# Reading a nanobody interface with a Clostridium IrrE-like domain

The target is an IrrE N-terminal-like domain-containing protein from Clostridium.

Target sequence: MNCSNISKCANNLIKTYETNNPFKVAEYLGIDLRYKKLQNLKGFYTYILRNRYIVINDNIDEISARVVCAHEIGHDRFHRGLGINMFQDKLCVSLKTSTPEIQANYFAAEFLISDNNFFELASEKCTYDQIASLLGVHTELAMIKAQILNSRGYKLNVPFVPQANFLGKI

The binder is a nanobody of 118 residues.

Starting sequence: EVQLVESGGGLVQPGRSLTLSCAASGFAVSRDIMGWYRQAPGKQRELVAAIDGSDIEYADSVKGRFTISRDNAKNSIYLQMNSLRPEDTALYYCARIHLDDEDAELVWGQGTQVTVSS

Predicted starting complex, target first:
């Protein structure tokens, strides 16, 4: 799966449903979205017995819930045939590995962060932390967005991100 | 406390049969979606079979060869695997997917290894 197909999917959903609110888009897609207690996960996606489920941990912050929901929509679009897809402990910032989790993170970045909003803030010399705060996403997702833009020929400085367990167990 | 314990894995020759068992405690298997999943080295965990009441689903790769069943009295589910192939080699997991009005929970067993080899 190349990056262009994932970006096209995210943009088509936003255009079709006229929103990048992942909770509304999940509902419009007919996904059974539940916001429930989970002990060890921030969320999961499963397609089982002909039903599509996204379950989001009800004990996480709003930014995390939004990113998890967008991530799980990515699984609904590209990974339905896989078993249960669970939100990983950490975001991987490498675009050279095309695992389902990396593809779902790529989808979330494209779905939640518009190119225009990113470039506007970057042109104002905002740090990745500032961009993430202003756009209501994790810093790592803003870095993933920059990597996606660089794959299209831009030359953004994407610092090496130490692996952090910011989306791990609660 | 919810627990799932798989058993019945082993080394078998292609074309042979094997029955996996999953004993559940802390909940009634009749009340939830129960499933068998498998994970081969280097691959994602994939659904093999699921049961919820009378509804049963199989992965296309095992349909006609594998049968999921439930014994409510023993609070267990089973996977009868016939005509085994080398590509069925994997760690097999029992799963409980609890989705009701009040809670959602995903519980896995420890897994039981199935190896199909000449």
């Amino acid at each position: 799966m190349n990056c262009s197909n994932i970006s096209k999917c995210a943009n088509n959903l936003i255009k079709t449903y006229e929103t990048n609110n992942p909770f509304k888009v999940a509902e419009y897609l007919g996904i059974d979205l539940r916001y429930k207690k989970l002990q060890n996960l921030k969320g999961f996606y499963t397609y089982i017995l002909r039903n599509r489920y996204i379950v989001i941990n009800d004990n996480i912050d709003e930014i995390s819930a939004r990113v998890v929901c967008a991530h799980e929509i990515g699984h609904d679009r590209f990974h339905r045939g896989l078993g249960i897809n669970m939100f990983q402990d950490k975001l991987c910032v490498s675009l050279k590995t095309s695992t389902p989790e990396i593809q779902a993170n790529y989808f979330a970045a494209e779905f939640l962060i518009s190119d225009n909003n990113f470039f506007e803030l970057a042109s104002e010399k905002c740090t990745y932390d500032q961009i993430a705060s202003l756009l209501g996403v994790h810093t790592e997702l803003a870095m993933i967005k920059a990597q996606i833009l660089n794959s299209r020929g831009y030359k953004l400085n994407v610092p090496f991100v130490p692996q952090a367990n910011f989306l791990g167990k609660i | 406390e919810v627990q799932l314990v798989e058993s019945g894995g082993g080394l078998v020759q292609p074309g042979r049969s094997l029955t996996l068992s999953c004993a559940a405690s802390g909940f009634a298997v009749s009340r939830d979606i129960m499933g068998w999943y498998r994970q081969a080295p280097g691959k994602q965990r994939e659904l093999v079979a699921a049961i919820d009441g009378s509804d049963i689903e199989y992965a296309d790769s095992v349909k006609g060869r594998f049968t999921i069943s439930r014994d409510n009295a023993k609070n267990s589910i089973y996977l009868q695997m016939n005509s085994l192939r080398p590509e069925d080699t994997a760690l097999y997991y029992c799963a409980r997917i609890h989705l009701d009005d009040e809670d959602a929970e995903l519980v896995w067993g420890q897994g039981t290894q199935v190896t199909v080899s000449s």

Numbering runs sequentially along each chain, without an antibody scheme. The target's site consists mostly of strands and loops. It offers the nonpolar or aromatic side chains of F44, I48, L49, Y53 and I84, along with the basic residues R34, K36, K37 and R50.

Every structure, gain, loss and neutral effect described here is a computational estimate, not a measurement. Each round makes replacements in the working design, the best binder so far, and is judged against it.

## CDR2 and the target's I48 and L49

Round 1. Is A50W/D52I/E102Q worth making in the binder?

Result: Probably not; binding is predicted to fall. Beforehand, binder A50 rests against target I48 and L49, D52 leans on target L49, and E102 in CDR3 grazes target K36. The variant cannot be placed reliably. Tryptophan may crowd the space that alanine fits, but the three effects cannot be separated.

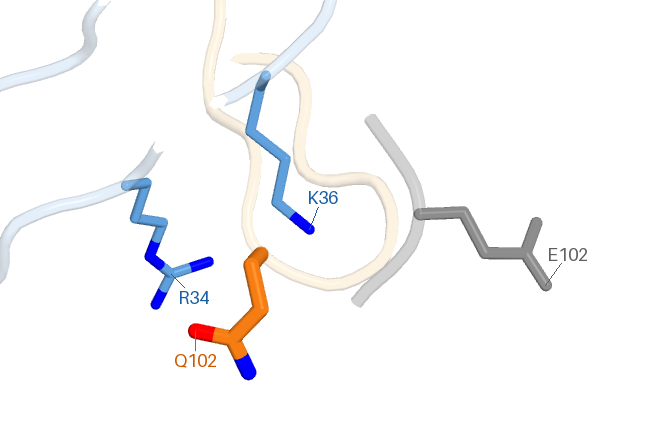
E102Q near target R34 and K36, overlaid on the earlier pose, with the old side chain gray, the new one orange and target residues blue. Throughout, dashed lines are the polar contacts of just the one model drawn; the text counts only contacts that most of the models share.

Round 2. Is A50M alone affinity-enhancing, affinity-reducing or neutral?

Result: Affinity-reducing, by prediction. With methionine in place of the alanine beside target I48 and L49, no dependable binding arrangement emerges. Both side chains are nonpolar, so size is the likelier problem. The starting design stays.

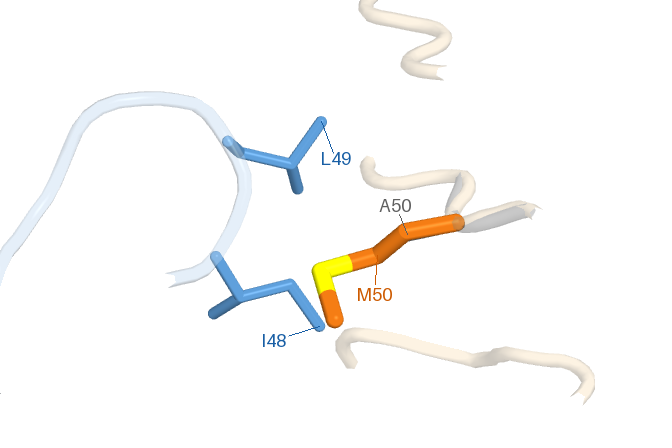
A50M, overlaid on the earlier pose beside target I48 and L49.

## CDR3 and the surrounding nonpolar contacts

Round 3. What impact does D52K/I97L have on binding strength?

Result: Predicted binding strength increases, and both replacements enter the working design. Binder K52 only brushes target L49, where aspartate had packed, while position 97 trades target I48 and I84 for F44. Leucine branches farther from the backbone than isoleucine and may reach that aromatic ring more easily, though either replacement could supply the gain.

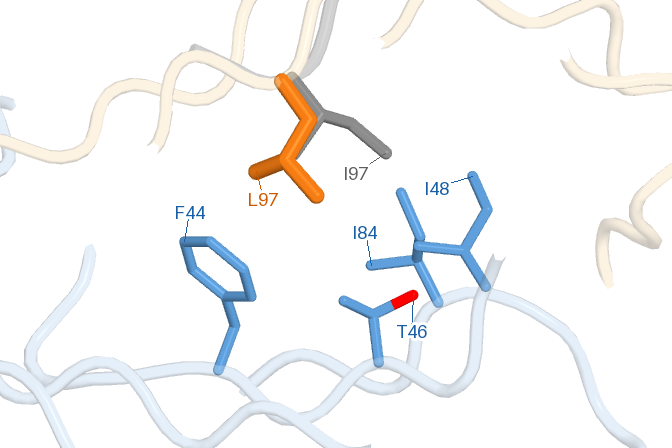
I97L among target F44, T46, I48 and I84.

Round 4. What is L99Y likely to do to binding?

Result: It is expected to diminish it greatly. In the working design, binder L99 lies against target R34 and Y53, whereas the tyrosine variant has no trustworthy placement. A longer, rigid ring tipped with a hydroxyl may fit poorly where leucine sits.

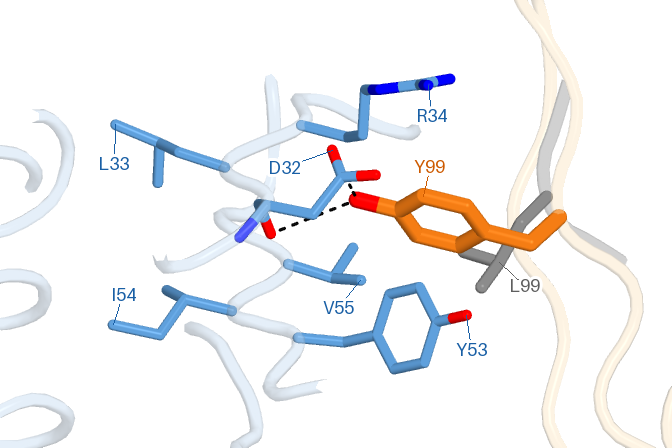
L99Y with nearby target residues, including R34, Y53 and V55.

Round 5. Would L97D be worth it?

Result: Probably not; binding is predicted to fall steeply. Binder L97 sits against target F44, and with aspartate there the model finds no convincing complex. A carboxylate is costly to remove from water, and a phenyl ring probably offers it little in return.

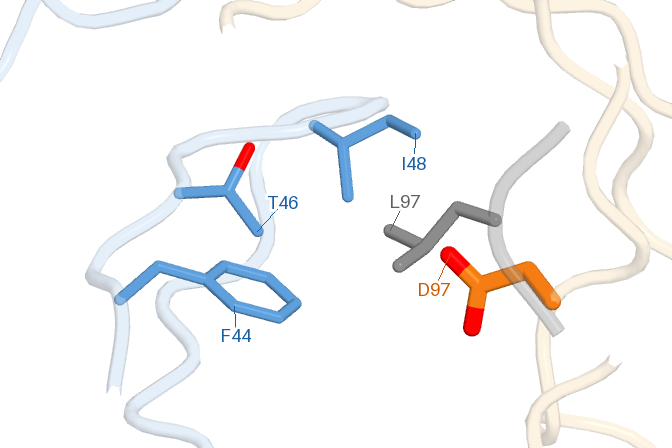
L97D beside target F44, T46 and I48.

Round 6. How would you classify I33P/L106F: affinity-enhancing, affinity-reducing or neutral?

Result: About neutral in the prediction, so neither is kept. In CDR1, proline preserves isoleucine's contacts with target I48 and L49. Binder F106 leaves target I84 for F44, T46 and G83, and adds a backbone hydrogen bond with target N85.

Elsewhere, binder Y37 and E57 gain hydrogen bonds to the target backbone at Y47 and R50 respectively, binder L97 meets target T46, and binder L47 loses target I48. Extra contacts need not add up to a better design.

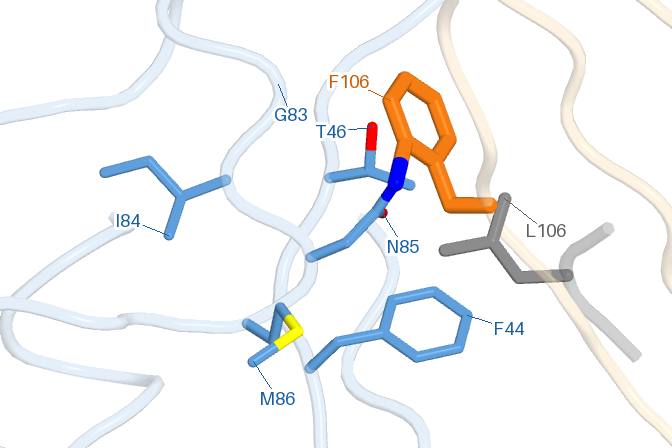
L106F with target residues including F44, T46, G83, I84 and N85.

Round 7. How does I33Q/A50F/A104Q affect binding strength?

Result: Computed binding strength decreases. Binder Q33 loses the hold that isoleucine had on target I48 and L49, while F50 still touches both. Binder Q104 only skims target K36, against which alanine had packed. The binder also shifts, and its D55 exchanges a salt bridge with target R50 for contact with L49. Making room for phenylalanine could cause that shift, but no replacement is isolated here.

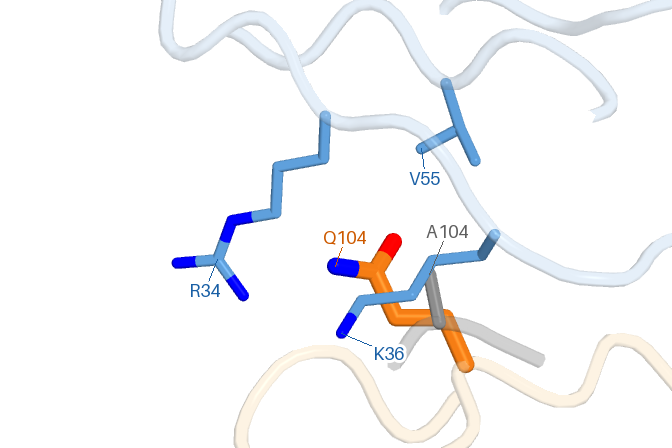
A104Q near target R34, K36 and V55.

## CDR3 along the target's K36, K37 and F44

Round 8. What would you expect D101L to do to binding?

Result: Likely diminish it, according to the model. Binder D101 has a backbone hydrogen bond with target K36, whereas leucine makes no lasting target contact. An acidic residue may better suit this basic stretch or help maintain the loop's shape.

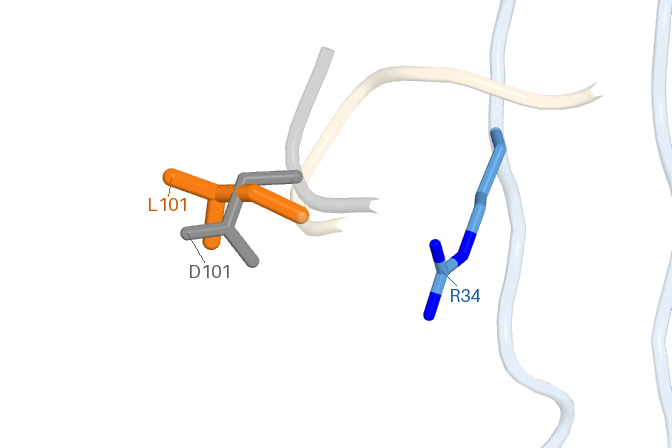
D101L shown with target R34.

Round 9. Is L106V a worthwhile replacement?

Result: Probably, yes. A gain in binding is predicted, and V106 joins the working design. Leucine contacts target I84; valine keeps that contact and adds target F44. Its compact, branched shape may settle more neatly against these nonpolar side chains.

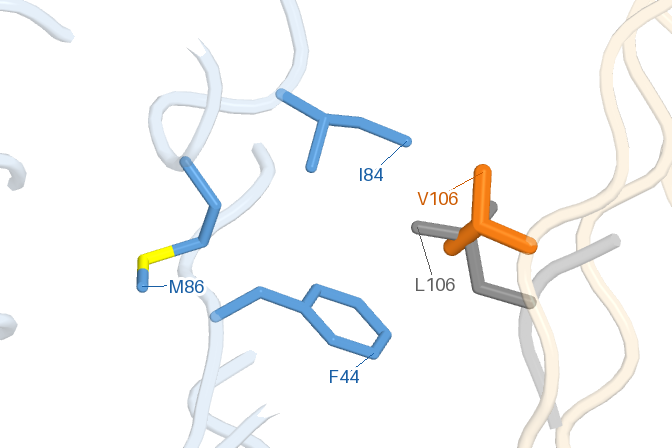
L106V beside target F44, I84 and M86.

Round 10. Does D100G/D101E/D103F enhance affinity, reduce it or leave it alone?

Result: It enhances predicted affinity, and all three are carried forward. Binder G100 makes a backbone hydrogen bond with target K36, which aspartate scarcely reached. Binder E101 retains its position's backbone bond with K36, and F103 lies against target K37 as aspartate did. Binder L99 loses a backbone bond with target R34. Glycine's flexibility may let the loop approach K36, although this round cannot assign the credit.

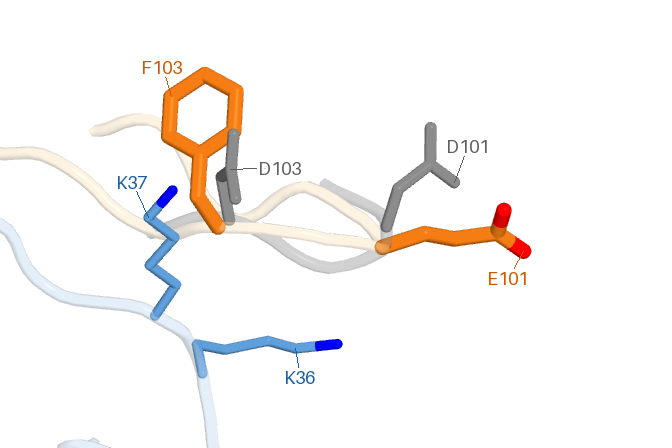
D103F and D101E alongside target K36 and K37.

## Across the CDR2 and CDR3 faces

Round 11. What is the impact of E57M on binding strength?

Result: Modelled binding strength decreases sharply. Binder E57 both touches target L49 and hydrogen-bonds to its backbone. Methionine spreads across target Y47, I48 and L49 but lacks that bond. The wider nonpolar contact apparently cannot make up for the missing carboxylate.

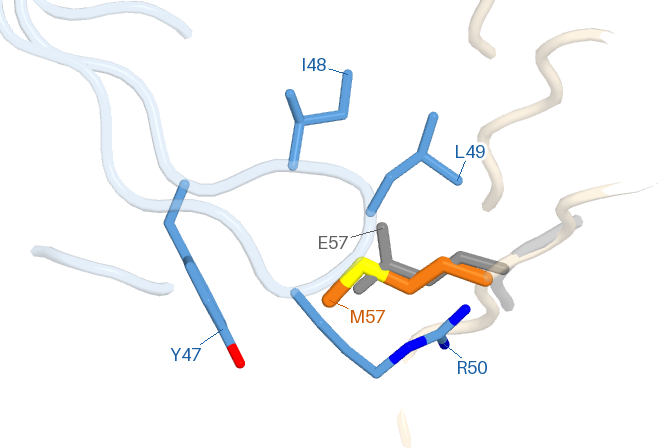
E57M next to target Y47, I48, L49 and R50.

Round 12. What is G100E/E101W/V106I likely to do to binding?

Result: It is predicted to diminish it. Binder position 100 loses its backbone bond with target K36, although W101 keeps its own. Binder I106 holds target F44 but lets go of I84. The backbone bond between binder L99 and target R34 returns without rescuing the design. Either lost contact, or the bulky tryptophan, could be responsible.

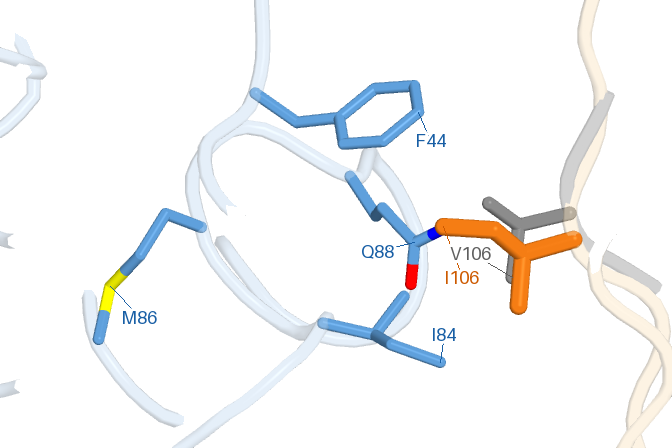
V106I with target F44, I84, M86 and Q88.

Round 13. Is I33V/L99N worth adopting?

Result: Probably not; a large drop in binding is predicted. The working design sets I33 against target I48 and L49, and L99 against target Y53, while the variant's placement is uncertain. Since proline at 33 was tolerated in round 6, suspicion falls more on polar asparagine replacing L99, though that remains an inference.

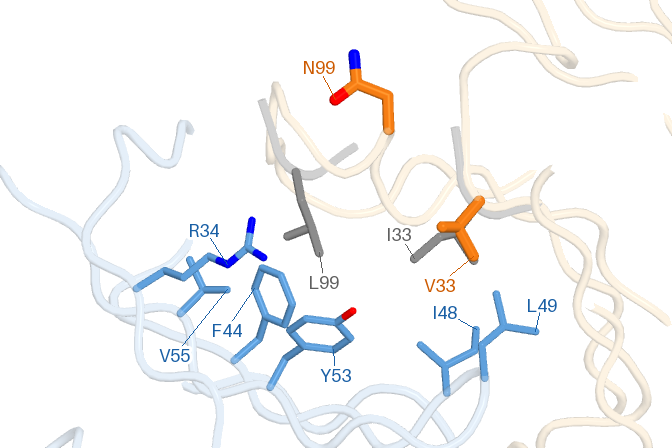
L99N and I33V, overlaid on the earlier pose near target R34, I48, L49 and Y53.

Round 14. Where does A50M/E57Y belong: affinity-enhancing, affinity-reducing or neutral?

Result: Strongly affinity-reducing, as computed. No reliable complex replaces the one in which binder A50 meets target I48 and L49 and binder E57 bonds to the L49 backbone. A50M was already unfavorable alone, and removing the glutamate plausibly compounds the damage.

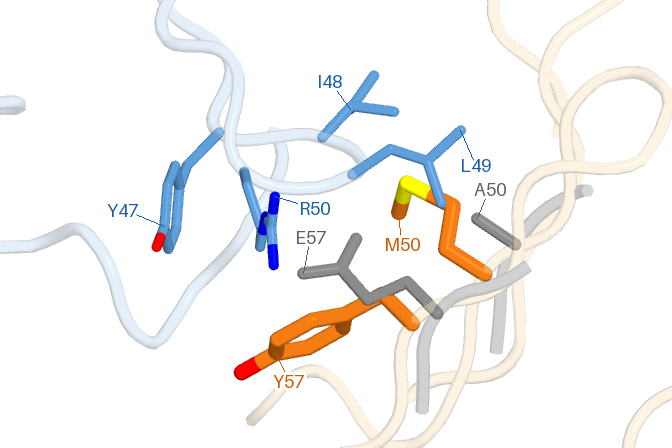
A50M and E57Y by target Y47, I48, L49 and R50.

Round 15. How does binding strength respond to L97H?

Result: It decreases in the prediction. Histidine hydrogen-bonds to target T46 and touches I48, giving up leucine's contact with target F44. Binder V106 also loses target I84, and the bond between the backbones of binder R45 and target G83 disappears. The new polar contact seems too little to repay these losses.

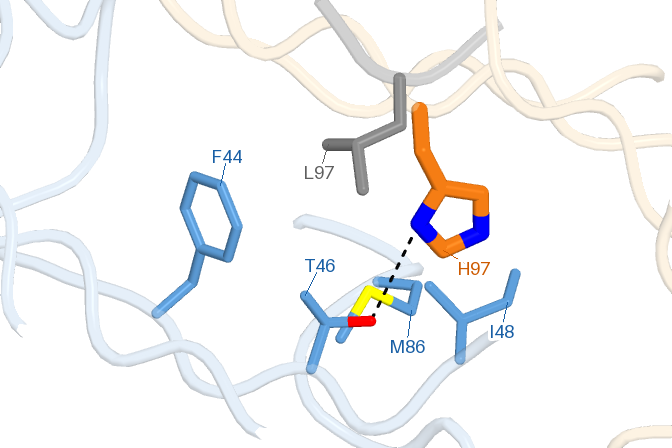
L97H among target F44, T46, I48 and M86.

Round 16. Would A50I/I51L/V106Y be worth making?

Result: Probably not; predicted binding falls a long way. Before the change, binder A50 and V106 fit against target I48/L49 and F44/I84 respectively, while binder I51 hardly reaches target L49. Afterward, the model cannot place the binder with confidence. Crowding at 50 would match earlier rounds; tyrosine's role is less clear, since phenylalanine at 106 was accommodated in round 6.

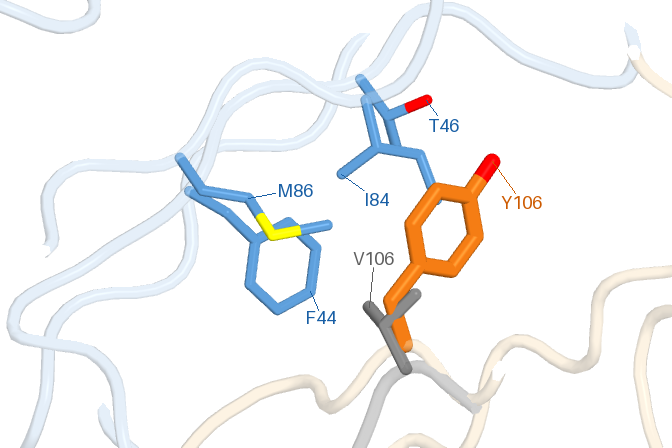
V106Y, overlaid on the earlier pose with target F44, T46, I84 and M86.

Round 17. What is F103D likely to do to binding?

Result: Likely enhance it, the prediction says, so the working design takes back its starting aspartate. Phenylalanine lay against target K37, whereas D103 only grazes target K36 and K37, and binder A104 gains contact with target F44. A negative charge near these lysines may help even without close packing. This also suggests that the gain in round 10 came from D100G/D101E.

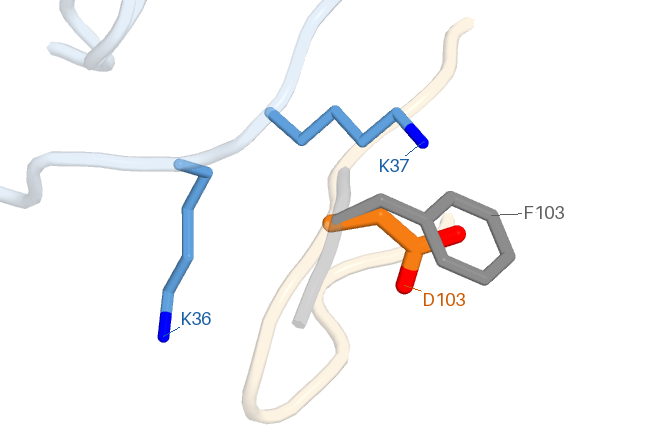
F103D near target K36 and K37.

Round 18. Is I51F/E57I/V106N affinity-enhancing, affinity-reducing or neutral?

Result: Affinity-reducing, by a wide predicted margin. Binder position 57 loses the carboxylate that bonded to target L49, position 106 turns polar beside target F44 and I84, and position 51, previously in marginal contact with target L49, grows bulkier. Any of these could hurt, and without a dependable structure their shares are unknown.

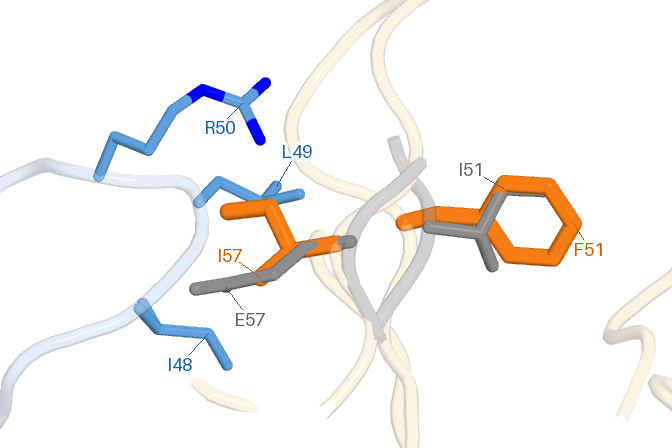
E57I and I51F, overlaid on the earlier pose beside target I48, L49 and R50.

## The whole interface

The best design overall is the working design from round 17, which differs from the start by D52K/I97L/D100G/D101E/L106V. It ranks far above the start in predicted binding, and its modelled interface is moderately confident.

Final sequence: EVQLVESGGGLVQPGRSLTLSCAASGFAVSRDIMGWYRQAPGKQRELVAAIKGSDIEYADSVKGRFTISRDNAKNSIYLQMNSLRPEDTALYYCARLHLGEEDAEVVWGQGTQVTVSS

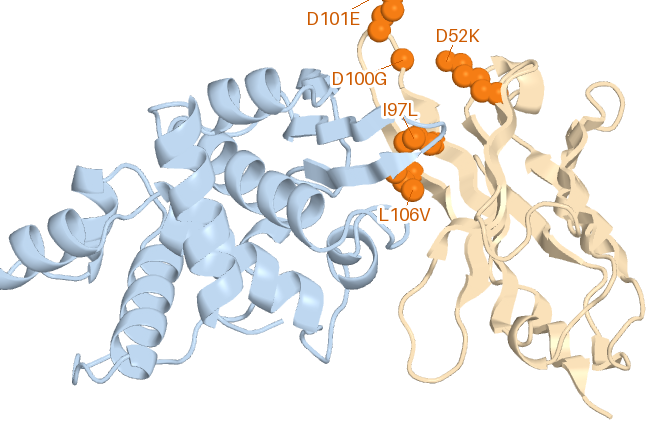
The final complex, with the target pale blue, the binder pale orange and side chains that differ from the start as orange spheres.

Around target I48 and L49, the predictions favor a small alanine at binder position 50 and a glutamate at 57 that can hydrogen-bond to the target backbone. Binder I33 and L47 add nonpolar contact there, and binder D55 forms a salt bridge with target R50.

In CDR3, they favor modest aliphatic side chains: L97 against target F44, L99 against target Y53, and V106 against target F44 and I84. The binder's framework supports these, with Y37, Q44, R45 and W108 meeting the target loop from L82 to I84.

Along target K36 and K37, the preferred binder loop makes backbone hydrogen bonds and carries acidic side chains. G100 and E101 are favored as a pair, and aspartate is preferred to phenylalanine at 103.

The predictions argue against bulk at binder position 50, loss of the glutamate at 57, charged or polar residues at 97, tyrosine and possibly asparagine at 99, and leucine at 101. They favor nonpolar side chains sized to their sites, with the neighboring hydrogen bonds to the target backbone kept intact.